The starting design was a 91-residue minibinder that laid its first two helices against a bacterial mRNA interferase toxin of the RelE/StbE family.

Target: MFQIRFLEKANHQLKKLEKNKTYKIQFKAVVKALAYLEQNPKHPSLKTHRYSGFSFVKKQVFEAYAQNHTSGAYRIFWYYGENNTIVIISITAHP

Starting design: MKFLFSLLLSDSPEAKEAFEEVFRELKDHLRNSPVVAREIERLKRALRRAKTPEERERAYREFAKRILGLSDDDFVRFSRVVERILEELGF

Folding the sequences together gives this model.
């Protein structure tokens, strides 16, 4: 079990999705993925893998998918923090 | 488990649906966890002994702090979360 912590940008992105009715499907997929991350970052639906971006982060960054059964998925960028913490860097739309 | 259970505190129907879907998958794991089972039994015993609303609130508050990591500011809705979890687990 992990503790989820959000960087300010990620927290803002999540609240923005929650407030916008247009993004209901995406919001649900994101909070499901975050709940799976908290339990097990290796949950199959997340497709967790290493990511080379966010060079300002000095730890290995990972990317997880928030699957929503559409042509696009939101992505969750995160790293392992201290004391069994998962730190969420950014939550962005699939390109 | 703090993030998962926080989804029940949200006013968003989508967050509540996400909770139901994730919790359904995890239910058997939670029922078999010795740590979770111990804290649920502690809460059940405290609720059986509680004679006042204040004693019941204290029992839920202690569970919220120990197992869910919730602050006192979030506590107003916590008793519903705990009751829902116990119902879903069949305890």
């Amino acid at each position: 079990m992990f503790q989820i912590r959000f960087l300010e940008k990620a927290n803002h992105q999540l609240k923005k999705l929650e407030k916008n009715k247009t993004y209901k499907i995406q919001f649900k997929a994101v909070v499901k993925a975050l709940a799976y991350l908290e339990q097990n970052p290796k949950h199959p639906s997340l497709k967790t893998h290493r990511y080379s971006g966010f060079s300002f982060v000095k730890k290995q960054v990972f990317e997880a998918y928030a699957q929503n059964h559409t042509s696009g998925a939101y992505r969750i960028f995160w790293y392992y923090g201290e004391n069994n913490t998962i730190v969420i860097i950014s939550i962005t739309a699939h390109p | 488990m703090k993030f998962l259970f926080s989804l029940l505190l949200s006013d968003s129907p989508e967050a509540k649906e996400a909770f139901e879907e994730v919790f359904r998958e995890l239910k058997d794991h939670l029922r078999n966890s010795p740590v979770v089972a111990r804290e649920i039994e502690r809460l059940k015993r405290a609720l059986r002994r509680a004679k006042t609303p204040e004693e019941r609130e204290r029992a839920y508050r202690e569970f919220a702090k120990r197992i869910l990591g919730l602050s006192d500011d979030d506590f107003v809705r916590f008793s519903r979360v705990v009751e829902r979890i116990l119902e879903e687990l069949g305890f």

The backbone of binder residues 2 to 4 hydrogen-bonded to the target's Glu38, while binder Phe3 nestled among the target's Phe6, Val31, Leu34 and Ala35. The second helix ran along the target's helical face from Lys24 to Gln39, offering glutamates to Lys28 and Lys32. All structures and shifts in binding described here are computational predictions, not experimental observations.

The first mutant combined L4N and V22M. Binder Leu4 had hydrogen-bonded to target Glu38, and Val22 had rested against target Lys32, Ala35 and Tyr36. It was expected to be a far weaker binder, and no reliable pose emerged. Asparagine may have unsettled the first helix, or methionine crowded the second.

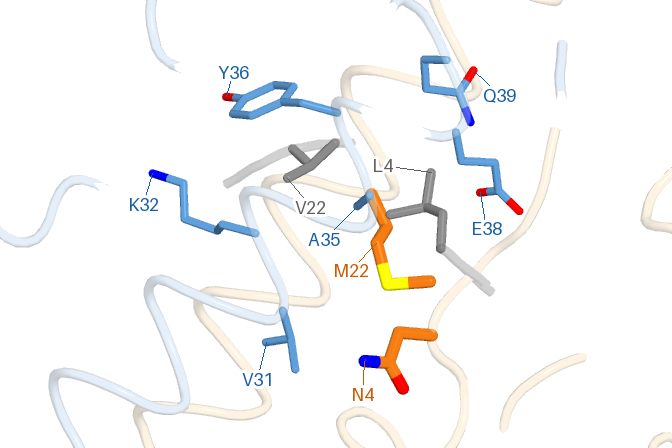
L4N and V22M overlaid on the earlier pose near Lys32, Ala35, Tyr36 and Glu38, with old side chains gray, new ones orange and target residues blue. In every panel, a dashed line is a polar contact in that particular model; the description keeps to bonds found in a majority of the models.

F3D replaced the binder's ring in the hydrophobic patch, while V22I enlarged the valine beside target Ala35. Much weaker binding was predicted, again without a credible pose. Burying a carboxylate among nonpolar groups seemed the likelier problem.

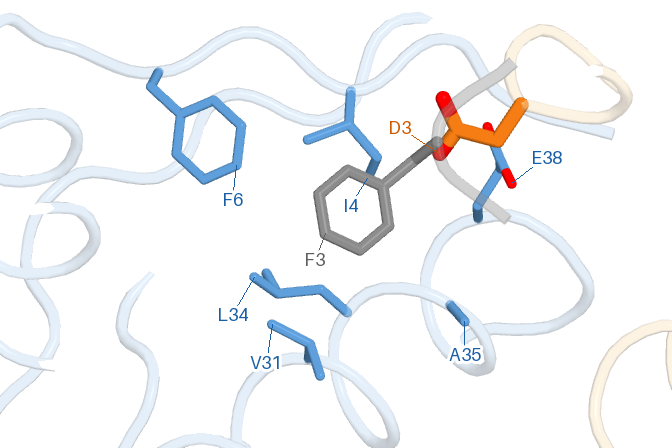
F3D overlaid on the earlier pose near target Phe6, Val31, Leu34 and Ala35.

F3M changed the same ring, alongside A18P at an alanine touching target Lys32. This mutant too was expected to be a far weaker binder and could not be placed confidently. Proline disrupts helices, so the result said little about methionine alone.

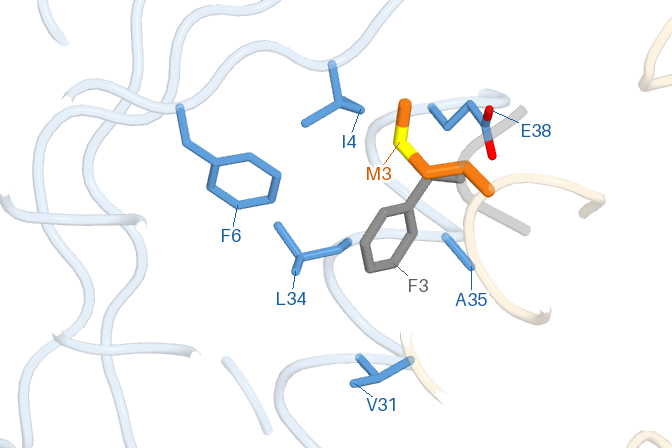
F3M beside target Phe6, Val31, Leu34 and Ala35.

Next came E14Q and S33N. Binder Glu14 had lain against target Lys24, Phe27 and Lys28; Ser33, in a loop, had no lasting contact. The pair was expected to give a stronger binder and became the incumbent. The pose shifted, leaving Gln14 grazing target Glu18, Lys21 and Phe27, and Asn33 grazing target Met1 and Gln39. Binder Phe3 traded target Ala35 for Ile4, Ser12 hydrogen-bonded to target Glu18, and Ala18 and Glu21 stopped packing against target Lys32. Removing a negative charge near Glu18 may have allowed this reseating.

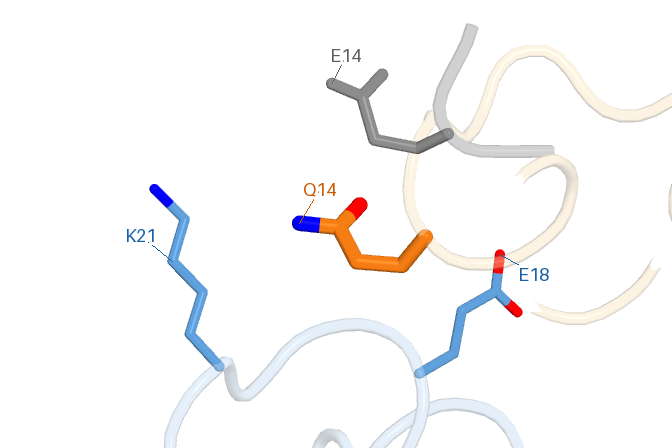
E14Q near target Glu18 and Lys21, with the old binder overlaid on the new pose.

M1F and F3L altered the binder's tip, where Met1 touched the target's own Met1 and Phe3 now met Ile4, Phe6, Val31 and Leu34. The prediction was for a much weaker binder, with no dependable pose. Leucine may have underfilled the patch, though the new ring at position 1 could also have interfered.

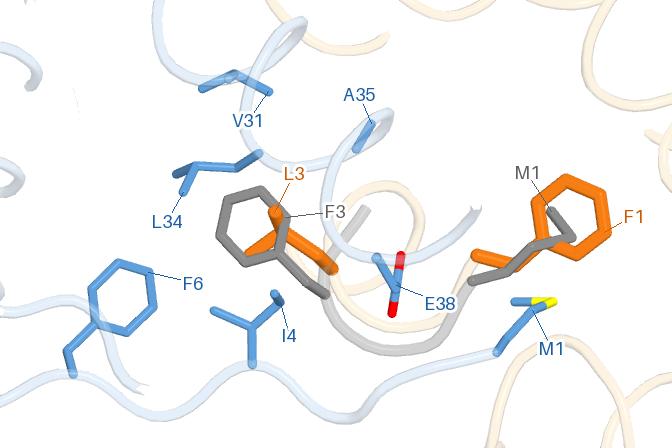
F3L and M1F near target Met1, Ile4, Phe6, Val31 and Leu34.

S10N changed a binder serine that brushed target Glu18, and E25K reversed a charge paired with target Lys32. Expected binding fell sharply, and the pose became uncertain. Setting lysine against lysine was the plausible cause.

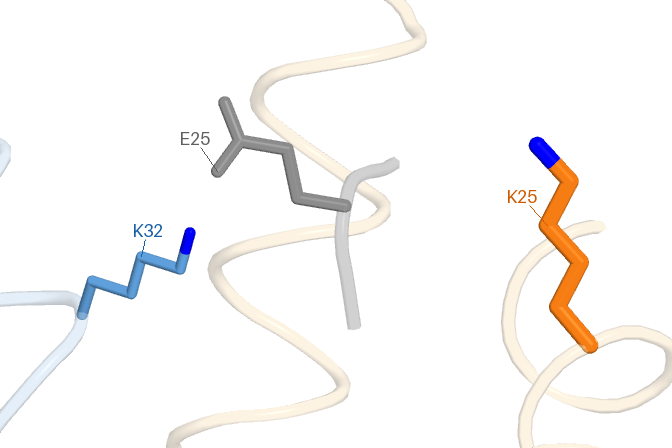
E25K overlaid on the earlier pose beside target Lys32.

E17Q neutralized a binder glutamate bridging target Lys24 and Lys28, while N33S restored the serine near target Gln39. The mutant was expected to bind about as well as the incumbent, which stayed. Gln17 only skimmed Lys24 and binder Met1 lost its contacts, although Ile67 reached target Met1. Those salt bridges appeared dispensable.

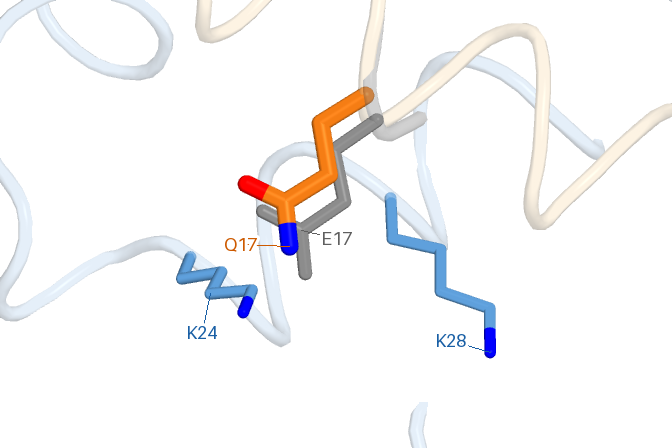
E17Q beside target Lys24 and Lys28.

F3L returned at the hydrophobic patch, now with L30K at a binder leucine resting on target Gln39. A far weaker binder was predicted, lacking any convincing pose. Both F3L mutants had now fared alike, casting suspicion on the loss of the ring, though neither isolated it.

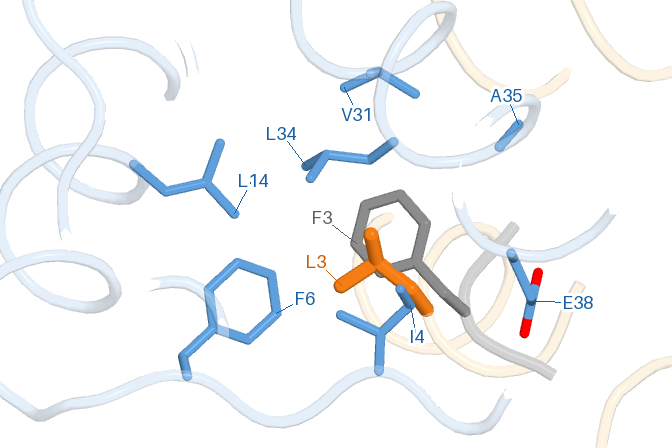
F3L among target Ile4, Phe6, Val31 and Leu34.

A37R and F75Y lay in the binder's third and fifth helices, at positions without steady target contact. Together they were expected to make a stronger binder, and both were carried forward. Neither new side chain engaged the target, but binder His29 gained a hydrogen bond to target Gln39. Any benefit was presumably indirect.

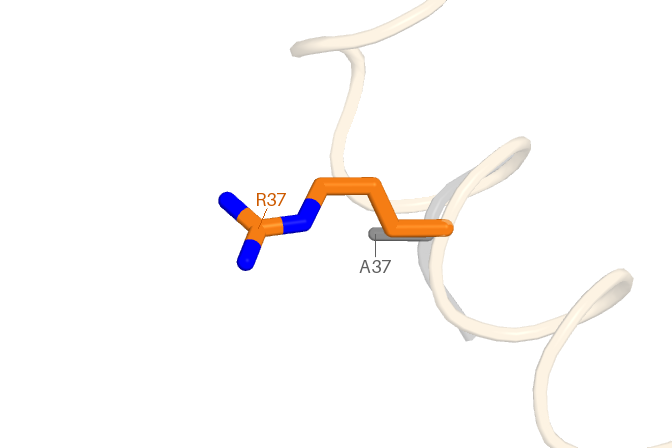
A37R, with no target residue close enough to draw.

A15T enlarged a binder alanine just reaching target Glu18 and Phe27, and E21D shortened the glutamate paired with target Lys28. This was expected to be a weaker binder. Yet Thr15 packed against both neighbors and hydrogen-bonded to Glu18, Asp21 kept the salt bridge, and Ser10 replaced Ser12 as a partner for Glu18. The contacts did not explain the decline; both new residues are, however, poorer helix formers.

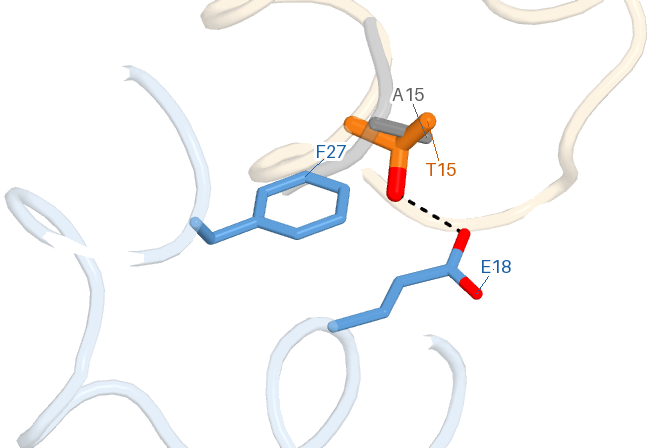
A15T beside target Glu18 and Phe27.

R45E and K65R changed binder helix positions away from the interface. Predicted binding was essentially unchanged, and the incumbent remained. Neither new residue reached the target, which probably explained the indifference.

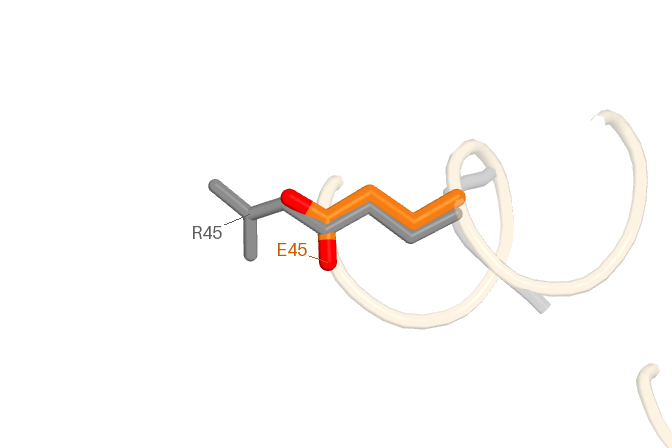
R45E, with no target residue within drawing range.

A15G trimmed the binder alanine near target Glu18 and Phe27, while S71D changed a loop serine clear of the target. The result was expected to be a comparable binder and was not kept. Gly15 still grazed the same residues. A new hydrogen bond from binder Ser10 to Glu18 perhaps offset the packing lost by Leu4 and Val35.

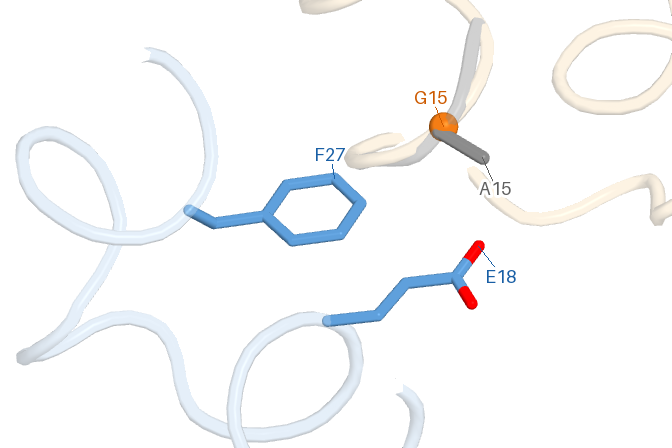
A15G beside target Glu18 and Phe27.

E21Q removed the binder charge facing target Lys28, and H29W replaced a histidine that leaned on target Tyr36 and hydrogen-bonded to Gln39. The mutant was predicted to be a weaker binder. Gln21 kept its packing but lost the salt bridge, while Trp29 spread across Tyr36, Gln39 and His43 without the hydrogen bond. The extra packing apparently did not repay the lost polar interactions.

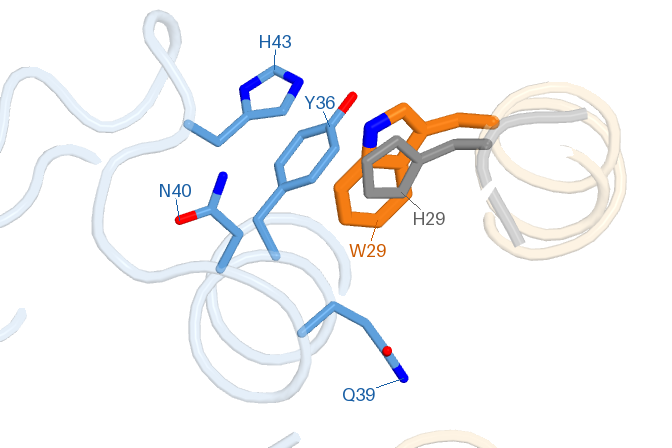
H29W near target Tyr36, Gln39, Asn40 and His43.

H29F changed that same histidine, together with K2T at a binder lysine whose backbone engaged target Glu38. A much weaker binder was expected. Thr2 kept the backbone bond, Phe29 covered the same residues as tryptophan had, and binder Asn33 took over hydrogen bonding to Gln39. Little in these contacts accounted for so large a drop, though this partly polar edge may disfavor a hydrophobic ring.

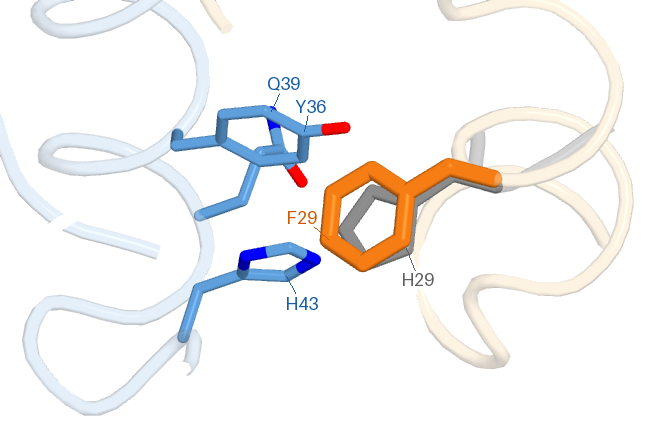
H29F near target Tyr36, Gln39 and His43.

L30I reshaped the binder leucine against target Gln39, and E83M changed a fifth-helix glutamate with no steady contact. Expected to be a stronger binder, this mutant became the incumbent. Ile30 still touched Gln39 and Met83 stayed off the target. Binder His29 now packed against Gln39 while Asn33 supplied the hydrogen bond, so histidine's own bond was evidently not essential. A better fit around Gln39 was possible, but neither change could be credited alone.

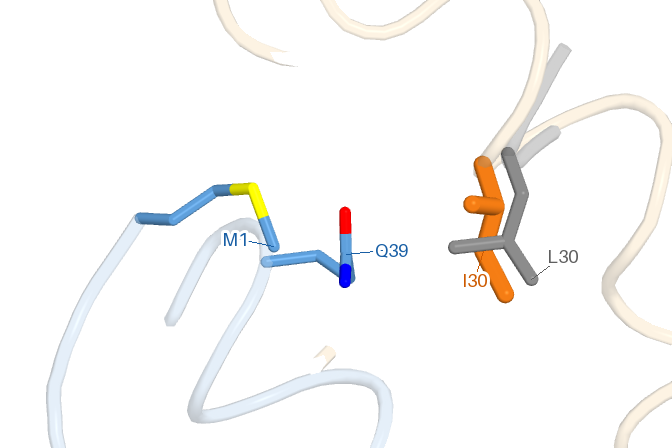
L30I near target Met1 and Gln39.

M1F and E17Q were then combined, at binder residues touching target Met1 and salt-bridging target Lys24, respectively. The prediction was for a far weaker binder. Phe1 reached Met1 and Gln39, and Gln17 merely packed on Lys24. Binder Ala18, Leu26 and Ile30 lost contact with target Val31, Ala35 and Gln39. Since E17Q had been tolerated in an earlier pairing, the bulky ring had probably pried the second helix away.

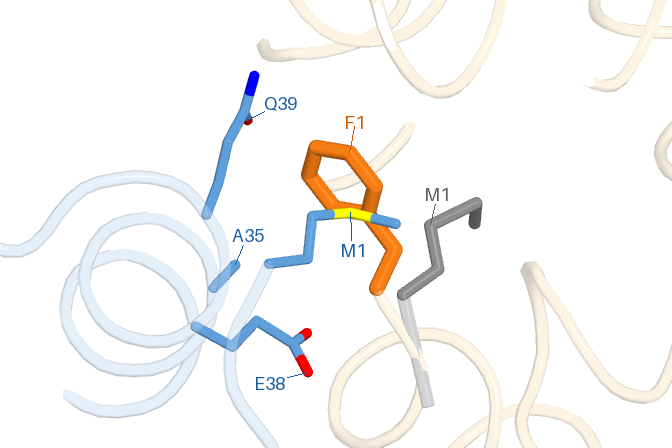
M1F near target Met1, Ala35, Glu38 and Gln39.

F3K put a charge at the binder's hydrophobic anchor, and L4V shortened the leucine resting on target Ala35; both old residues had backbone bonds to target Glu38. This was expected to be a much weaker binder, and no trustworthy pose was found. Lysine probably suited the nonpolar patch no better than aspartate had.

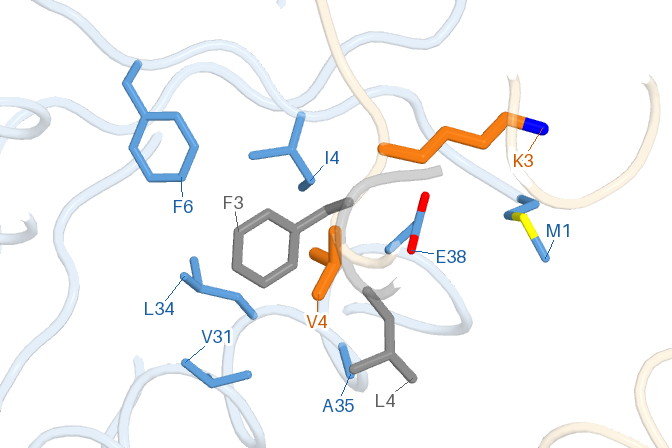
F3K and L4V near target Phe6, Val31, Leu34, Ala35 and Glu38.

K2Y and L4H flanked that anchor, replacing binder residues whose backbones held target Glu38, with Leu4 also touching Ala35. Predicted binding dropped steeply, and the pose was left unresolved. Two new rings may have disturbed the backbone's approach to Glu38.

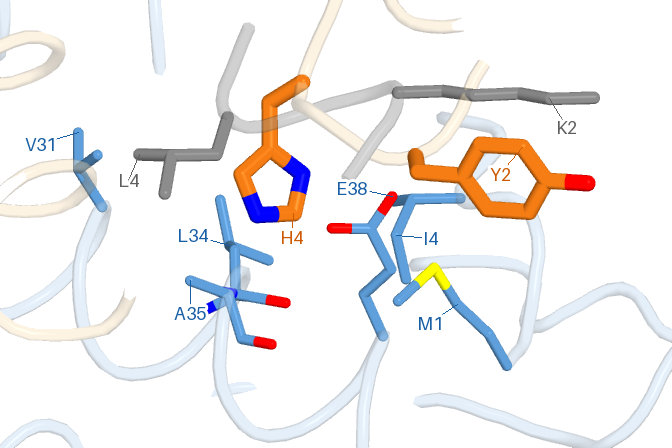
L4H and K2Y near target Met1, Ala35 and Glu38.

The best design overall carried E14Q, L30I, S33N, A37R, F75Y and E83M. It had a confidently modelled interface and was expected to be a far stronger binder than the start.

Final design: MKFLFSLLLSDSPQAKEAFEEVFRELKDHIRNNPVVRREIERLKRALRRAKTPEERERAYREFAKRILGLSDDDYVRFSRVVMRILEELGF

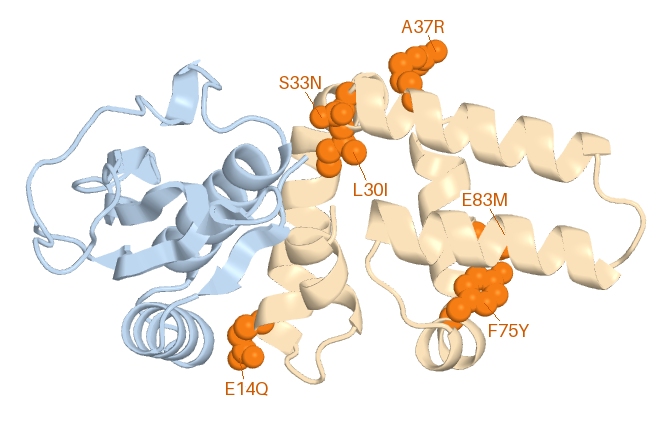
The final complex, with the target pale blue, the binder pale orange and side chains differing from the start as orange spheres.

Although changes were only ever tested in pairs, the predictions favored a consistent picture. At its center was binder Phe3, filling the target's Ile4, Phe6, Val31 and Leu34 patch, with Leu4 on Ala35 and the backbone of residues 2 to 4 bonded to Glu38. Along the second helix, they favored nonpolar Ala18, Val22 and Leu26 against the target's helical face, and glutamates at 21 and 25 opposite target Lys28 and Lys32; the charge at 17 seemed to matter less. Binder His29, Ile30 and Asn33 suited the surroundings of target Gln39, and neutral polar Ser12 and Gln14 suited those of Glu18. The things to avoid were charged or nonaromatic replacements for Phe3, disturbance of its neighbors, hydrophobic rings at positions 1 and 29, proline within the second helix, and positive charge facing the target's lysines.